# Substitutions in an antibody Fv modelled against NADH:ubiquinone oxidoreductase subunit F

The binder covers a surface of β-strands and adjoining loops, where aromatic and aliphatic side chains lie among charged ones. The target is the NADH-binding subunit F of NADH:ubiquinone oxidoreductase from Erysipelotrichaceae, possibly just one domain of it. Every structure and binding outcome here is a prediction, with no measurement behind it.

Target sequence: MMYKYYIDVVTLVGKEGQLQPLFVRWQEKTYKIDQVLAKQEKFSPAGGCGVCYKCRFGSQIRNLYWEKDRWFLESEVKVSDI

Starting Fv: VH: EVKLVESGGGLGQPGGSLRLSCATSGFTFSDYSMNWARQPPGKALEWLGFIQNTKKGETTEYSASVKGRFTISRDNSQGILYLQMNTLRAEDSATYYCARENNYPLDYWGQGTSVTVSS VL: DVLMTQTPLSLPVSLGDQASISCRFSQSFFLSLFSSYLEWYLQKSGQSPKLLIYKASNRASGVPDRFSGSGSGTDFTLKISRVEAEDLGVYYCFQNLIIPLTFGGGTKLEIK

Folding the sequences together gives this model.
């Protein structure tokens, strides 16, 4: 089961319109993104469509989607809002 | 071949300023994020802040202990990292280290420069 | 801030002993992430820190295989299978994920 979470992402916007996500902010903490491994437009199994940024966090990979004007994270784990 | 050399340490006055430099060689400086850390005499290491590489917009982050007083900057053409230390306090007395990072970890460190802030 | 607690603060040993140093986080986001960002450093007397371990278990270049890192979640361990004189100094864990980045308090490995 894939879950969709809208999430704050500190993003560098280049002068040619390119996006580079730099940090994820979640539950009052700021997390570094190591590397964007790939990006492609696709449909998320959690619902929604946008440009999928495959982001590496160490040995872990998480997909961040740019959906028009917002970021969302897809996760296999349901997390209650706090 | 990778070398980091800190300089600019010495005696400071409370409320005063010092500027530390970290001269680098043996790598393409603009490809790497750079960090500052310090160690008061006889105490543990403390991370102070970083400045990210050029592709990540050279964005900076700081520890709470120095945020608002210290500023990290870089000169990519000369390969020099800077730490501007304003509003010095006695607790800023420490050895200051620069360290290189691209995709973690902090793989190369300088030898350090000593800062003493008189009480 | 992520609080990192190292134990013990001081670890007296004889040469040839096995040594074990612990680092514990106060909390984590998606518990598996911290193992990717845990680093160990050794600072010998009068020297700058040197990288030993990254990603919790990967030895840095030139680090002898008597050093091993392990752990998951919030609890991590550095082991030295047979302590040599060159291993003496202060060991620090470091988390390189959550801003502000933080060191542990250090563990001094010394001769008893």
């Amino acid at each position: 089961m894939m879950y969709k979470y809208y999430i704050d992402v500190v993003t560098l916007v280049g002068k040619e319109g390119q996006l580079q996500p730099l940090f994820v902010r979640w539950q009052e903490k700021t997390y570094k993104i190591d590397q964007v491994l790939a990006k492609q437009e696709k449909f998320s199994p959690a619902g929604g469509c946008g440009v999928c940024y495959k982001c590496r966090f160490g040995s872990q990979i998480r997909n961040l989607y740019w959906e028009k004007d917002r970021w969302f994270l897809e996760s296999e784990v349901k997390v209650s809002d706090i | 071949e990778v070398k980091l050399v800190e300089s600019g340490g010495g005696l400071g006055q409370p409320g005063g300023s010092l500027r530390l430099s970290c001269a680098t060689s043996g790598f393409t400086f603009s490809d790497y994020s750079m960090n500052w850390a310090r160690q008061p005499p006889g105490k543990a290491l403390e991370w102070l802040g970083f400045i990210q590489n050029t592709k990540k917009g050279e964005t900076t982050e700081y520890s709470a202990s120095v945020k608002g007083r210290f500023t990290i900057s870089r000169d990519n053409s000369q390969g020099i990292l800077y730490l501007q230390m304003n509003t010095l306090r006695a607790e800023d007395s420490a050895t200051y280290y620069c360290a290189r990072e691209n995709n973690y970890p902090l793989d190369y460190w300088g030898q350090g420069t000593s800062v003493t802030v008189s009480s | 801030d992520v609080l990192m607690t190292q134990t013990p603060l001081s670890l007296p040993v004889s040469l040839g002993d096995q040594a074990s140093i612990s680092c514990r986080f106060s909390q984590s986001f998606f518990l598996s992430l911290f193992s990717s960002y845990l680093e160990w450093y050794l600072q010998k007397s009068g020297q700058s820190p040197k990288l030993l371990i990254y990603k919790a278990s990967n030895r840095a270049s030139g680090v002898p295989d008597r050093f091993s890192g392990s752990g998951s979640g919030t609890d991590f361990t550095l082991k030295i299978s047979r302590v040599e004189a060159e291993d003496l100094g202060v060991y620090y864990c470091f988390q390189n994920l959550i801003i502000p980045l933080t060191f542990g308090g250090g563990t001094k490995l010394e001769i008893k």

Binder residues are marked HC (heavy chain) or LC (light chain), and unmarked residues belong to the target. Numbering is sequential along each chain. Each design builds on, and is compared with, the best design so far.

## 1. LC L31→P

With LC L31→P, predicted binding to the target goes up. Neither leucine nor proline makes steady target contact at this CDR-L1 position, so contacts do not explain the gain. Proline restricts the backbone and may steady the loop. This becomes the best design so far.

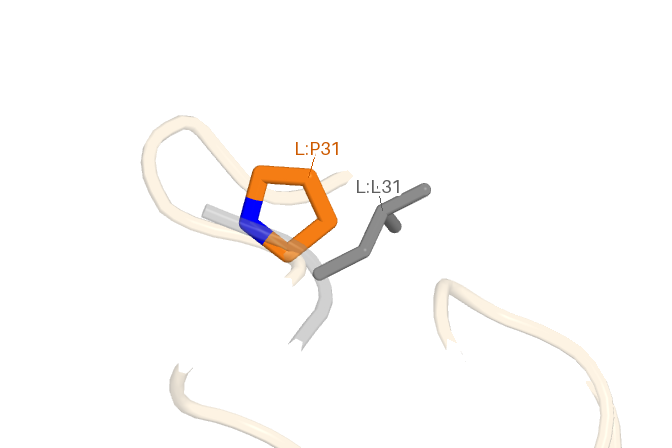
Close-up of LC L31→P, with the old side chain gray and the new one orange; target residues, blue in these views, are too distant to be drawn here. Here and below, any dashes link polar atoms that lie close in one sampled model; the description keeps to bonds found in a majority of the models.

## 2. HC K56→L + LC I98→H

Predicted affinity following HC K56→L + LC I98→H turns out far lower. HC K56 in CDR-H2 lies against L22 and hydrogen-bonds to the backbone of I33 and D34, while LC I98 in CDR-L3 rests on K29 and Y31. Leucine has no side-chain donor, and histidine is more polar than isoleucine. The variant cannot be placed confidently, so either change could be responsible. Both are dropped.

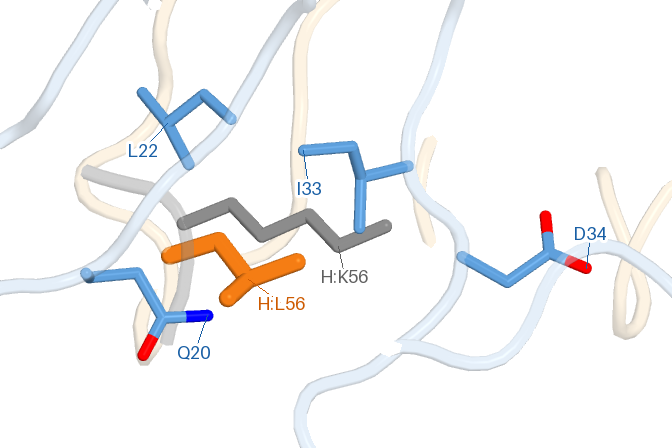
HC K56→L, overlaid on the earlier pose, with target Q20, L22, I33 and D34.

## 3. HC K56→R + LC S36→D

The model's result for HC K56→R + LC S36→D is essentially unaltered binding. Arginine keeps the L22 contact and bonds to the backbone of P21 and I33, and HC K55 gains a backbone hydrogen bond to Q20. In CDR-L1, serine touches G58 and bonds to S59, whereas aspartate bonds to S59 and Q60. The pair seems to exchange comparable polar contacts and is not kept.

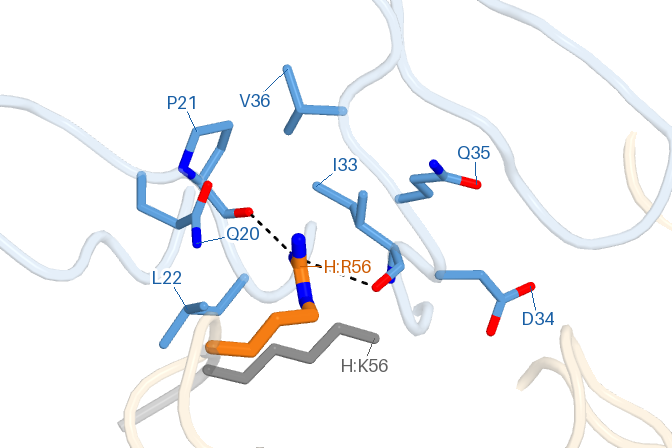
HC K56→R with target Q20, P21, L22 and I33 to V36.

## 4. HC K56→Y

Following HC K56→Y, the binder is predicted to bind far more weakly. No reliable pose emerges. A rigid ring probably cannot copy the way lysine lies along L22 while reaching the backbone of I33 and D34. Lysine stays.

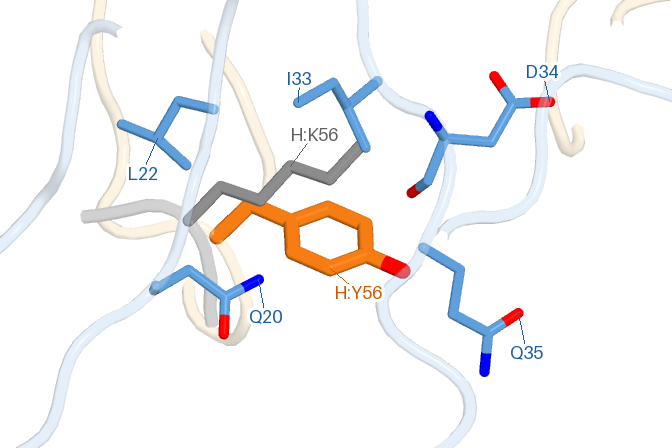
HC K56→Y, overlaid on the earlier pose, with target Q20, L22, I33, D34 and Q35.

## 5. HC S33→H + LC S36→D

With HC S33→H + LC S36→D, modelled binding goes up. HC position 33, in CDR-H1, has no steady target contact before or after. LC D36 retains serine's contact with G58 and hydrogen bonds to S59, and also nestles against S59. Elsewhere, HC K55 bonds to Q20, HC T59 meets L22 and HC E61 meets F23.

The heavy chain may be seating more closely, though neither substitution is tested alone. Both carry forward.

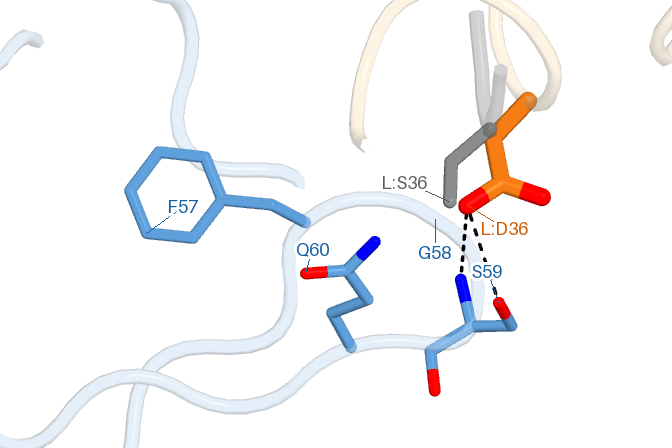
LC S36→D with target F57, G58, S59 and Q60.

## 6. LC I98→L + LC I99→T

Computed affinity following LC I98→L + LC I99→T turns out far lower. The isoleucines cover K29, Y31, F23, T30 and K32, and LC I99 pairs with T30 backbone to backbone. Reshaping one side chain and making the other smaller and polar may loosen this strand contact, but the variant's pose is too uncertain to tell. Both isoleucines stay.

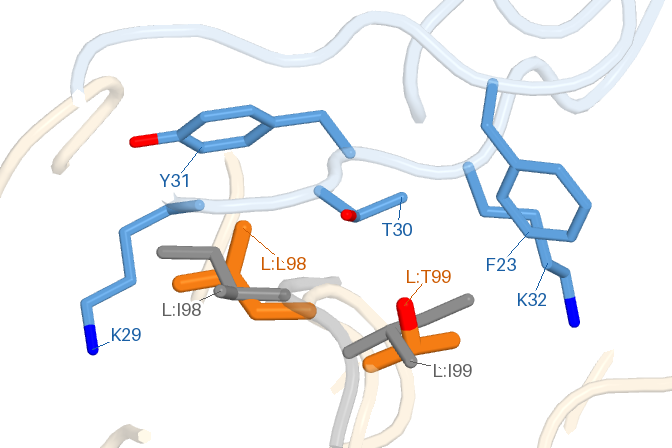
LC I98→L + LC I99→T with target F23 and K29 to K32.

## 7. HC Q52→A + HC K55→L + LC S32→H

The prediction for HC Q52→A + HC K55→L + LC S32→H is severely impaired binding. Alanine loses glutamine's contact with F23, while leucine preserves the backbone bond to Q20. Histidine leans on V77 in place of serine's backbone bond to Q60.

LC F30, LC D36 and LC Y37 lose contact with Y31, G58 and F57, respectively, although LC L33 reaches Y31 and LC L97 reaches F57. Uncovering F23 and disturbing CDR-L1 are both plausible costs. The set is discarded.

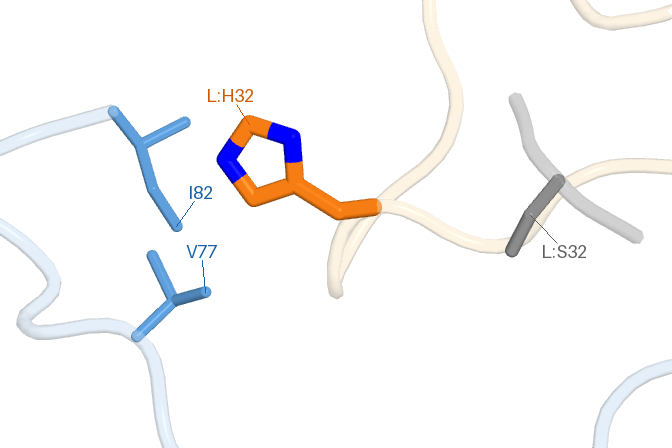
LC S32→H with target V77 and I82, the old binder overlaid on the new pose.

## 8. HC E58→G + LC N96→S

Following HC E58→G + LC N96→S, the binder is expected to bind much more weakly. HC E58 has no steady target contact, whereas LC N96 hydrogen-bonds to K32. Serine may be too short to do the same, and glycine may loosen CDR-H2. With no dependable pose, both explanations remain tentative. Neither substitution is kept.

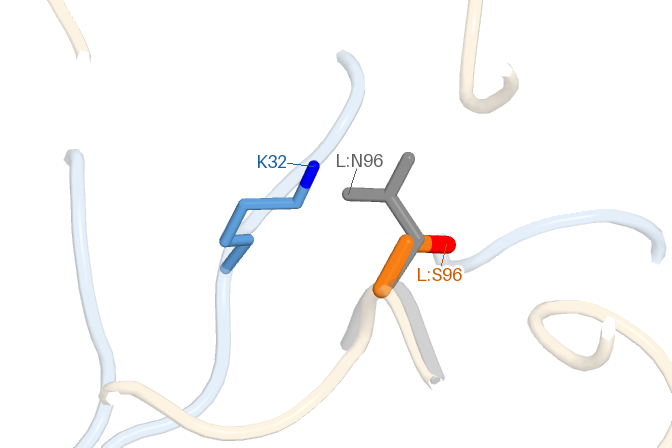
LC N96→S, overlaid on the earlier pose, with target K32.

## 9. LC Y37→R

With LC Y37→R, predicted binding goes down. Tyrosine touches D34, F57 and G58 and hydrogen-bonds to D34 and the G58 backbone. Arginine forms a salt bridge with D34 but leaves F57 and brings positive charge close to K32. LC D36 and LC N96 also lose backbone-mediated bonds to S59 and K32. Repulsion and lost contacts appear to outweigh the salt bridge, and tyrosine stays.

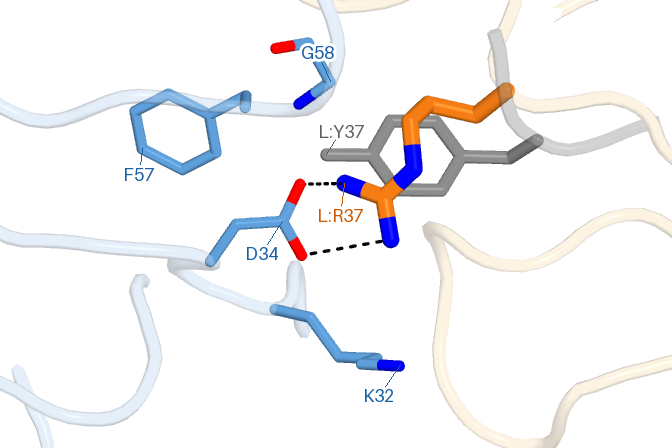
LC Y37→R with target K32, D34, F57 and G58.

## 10. HC K56→L + HC N103→E + LC S28→R

Modelled affinity following HC K56→L + HC N103→E + LC S28→R turns out lower. Leucine rests on Q20 and L22 without lysine's bonds to the target backbone, and HC K55 loses its bond to Q20. In CDR-H3, glutamate trades asparagine's D34 contact for a salt bridge with R56. LC position 28 remains without steady contact.

Leucine can therefore fit at HC 56, but the lost hydrogen bonds may cost more than the salt bridge returns. The set is dropped.

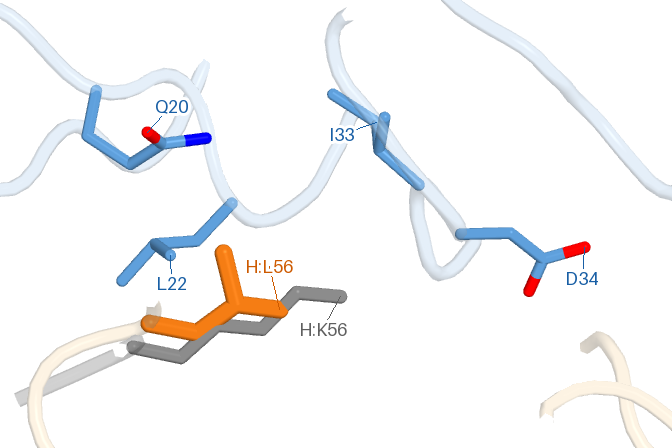
HC K56→L with target Q20, L22, I33 and D34.

## 11. HC Q52→F + LC Y37→N + LC L97→I

The model's result for HC Q52→F + LC Y37→N + LC L97→I is improved binding. Phenylalanine extends glutamine's F23 contact to L22 and K32. Asparagine gives up tyrosine's D34 and G58 contacts, bonding instead to S59 and the backbone of F57 and S59. Isoleucine keeps leucine's Y31 contact and backbone pairing with K32, and adds F57.

HC H33 takes over the D34 backbone bond from HC K56, which now reaches Q20 and P21, while LC S32 and LC L33 release Q60. Fuller nonpolar coverage and a polar partner for the loop probably help, although individual contributions are unresolved. All three carry forward.

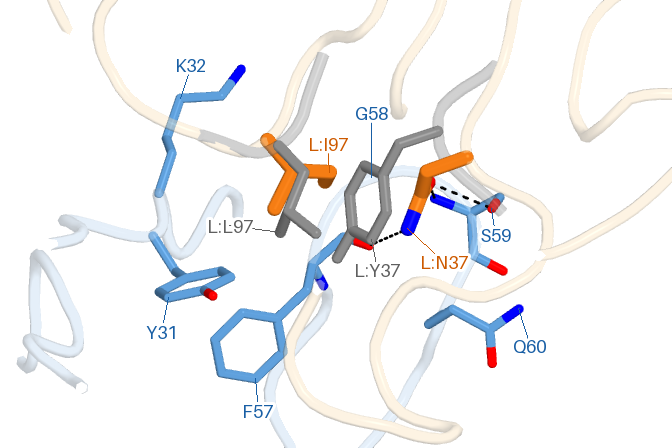
LC Y37→N + LC L97→I with target Y31, K32 and F57 to Q60, the old binder overlaid on the new pose.

## 12. LC L33→F + LC F34→S + LC N96→K

Following LC L33→F + LC F34→S + LC N96→K, the binder is predicted to bind more weakly. LC F33 adds Y31 to leucine's contacts with F57 and R62, while serine loses a glancing contact with Y31 and Q60. Lysine only grazes K32, D34 and G58, though LC I99 gains contact with K32. Replacing a hydrogen-bond partner of K32 with a like charge is a likely cost. The set is not kept.

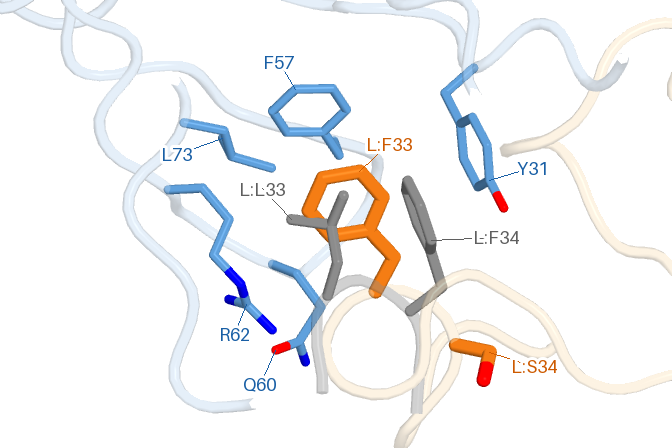
LC L33→F + LC F34→S with target Y31, F57, Q60, R62 and L73.

## 13. HC F50→Y + HC Y104→L

With HC F50→Y + HC Y104→L, computed binding goes down sharply. HC Y50 still touches F23 and K32. HC Y104 spans R56, G58 and S59, whereas leucine reaches only D34 and G58. HC K56 shifts from Q20 and P21 back to the D34 backbone, and HC H33 loses its bond there. Reduced loop coverage or a poorly accommodated hydroxyl could explain the decline. Both are dropped.

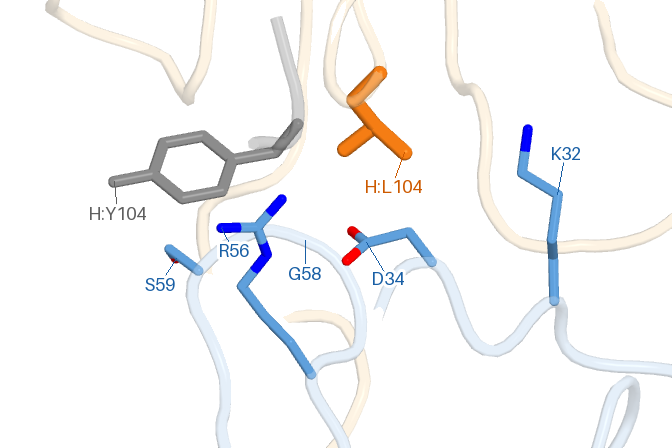
HC Y104→L with target K32, D34, R56, G58 and S59.

## 14. HC F50→Y + LC K55→R + LC I98→L

Predicted affinity following HC F50→Y + LC K55→R + LC I98→L turns out far lower. Tyrosine retains K32 but loses F23. Arginine in CDR-L2 keeps the S59 contact, and leucine keeps K29 and Y31. These modest differences do not readily explain so large a drop. HC F50→Y and LC I98→L each recur in poor designs, but neither is isolated. None carries forward.

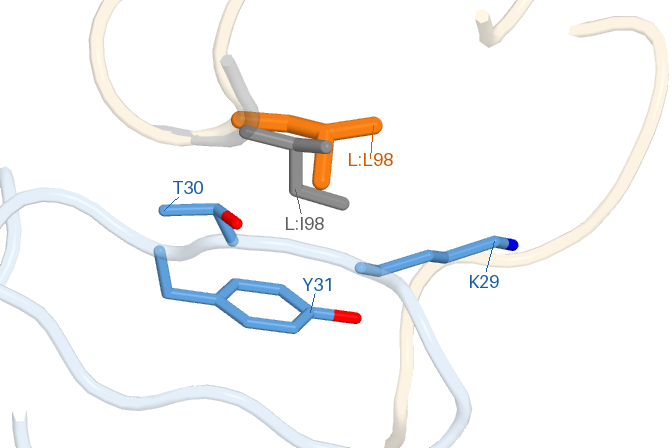
LC I98→L with target K29, T30 and Y31.

## 15. LC D36→N + LC I97→W

The prediction for LC D36→N + LC I97→W is greatly impaired binding. Asparagine loses aspartate's hydrogen bonds to S59 and Q60 and only brushes S59. Tryptophan keeps Y31 and the K32 backbone pairing but loses F57. LC S35 gains contact with Q60, while HC H33 and HC K56 lose their bonds to D34 and P21. A weaker acceptor and a bulky ring may together unsettle the pose. Both are dropped.

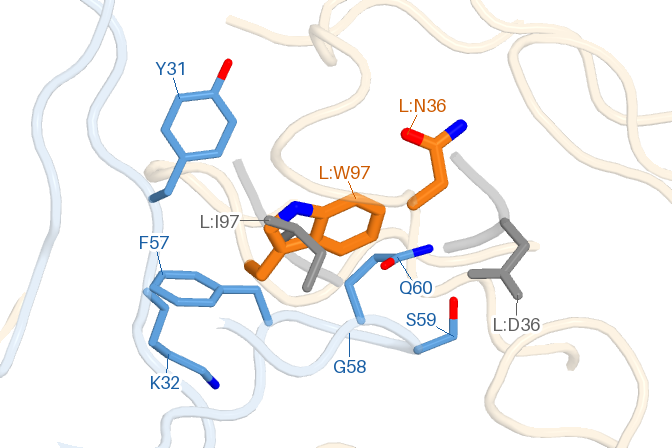
LC D36→N + LC I97→W with target Y31, K32 and F57 to Q60.

## What the target favors

Design 11 is the best overall, with a confidently modelled interface and far stronger predicted binding than the start. It carries HC S33→H + HC Q52→F + LC L31→P + LC S36→D + LC Y37→N + LC L97→I.

Final Fv: VH: EVKLVESGGGLGQPGGSLRLSCATSGFTFSDYHMNWARQPPGKALEWLGFIFNTKKGETTEYSASVKGRFTISRDNSQGILYLQMNTLRAEDSATYYCARENNYPLDYWGQGTSVTVSS VL: DVLMTQTPLSLPVSLGDQASISCRFSQSFFPSLFSDNLEWYLQKSGQSPKLLIYKASNRASGVPDRFSGSGSGTDFTLKISRVEAEDLGVYYCFQNIIIPLTFGGGTKLEIK

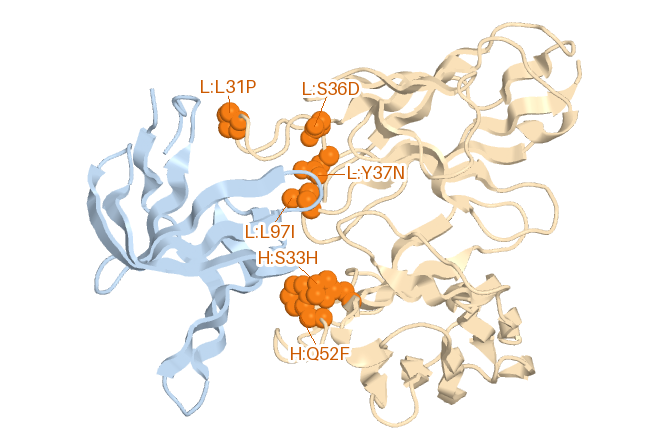
The final complex, with the target pale blue, the binder pale orange and side chains that differ from the start as orange spheres.

The predictions favor nonpolar cover on the target strands. HC F50 and HC F52 cover the patch around F23 and K32, while isoleucines at LC 97 to 99 follow K29 to K32, with backbone pairing at T30 and K32. LC F30 covers W26, Y31, L73 and V79, and proline is favored beside it at LC 31.

The polar sites appear to need matched partners. K32 takes a salt bridge from HC E101 and a hydrogen bond from LC N96. The backbone at P21, I33 and D34 suits donors such as HC K56, where arginine seems tolerated, and HC H33. The F57 to Q60 segment suits short hydrogen-bonding side chains, LC D36 and LC N37, with the HC Y104 ring alongside.

The predictions argue against positive charge near K32, against tyrosine or leucine at HC 56, and against assuming that a new salt bridge repays lost hydrogen bonds. On evidence from combined substitutions only, they also discourage a hydroxyl at HC 50, smaller side chains at HC 52 or HC 104, neutralizing LC D36, and replacing the CDR-L3 isoleucines.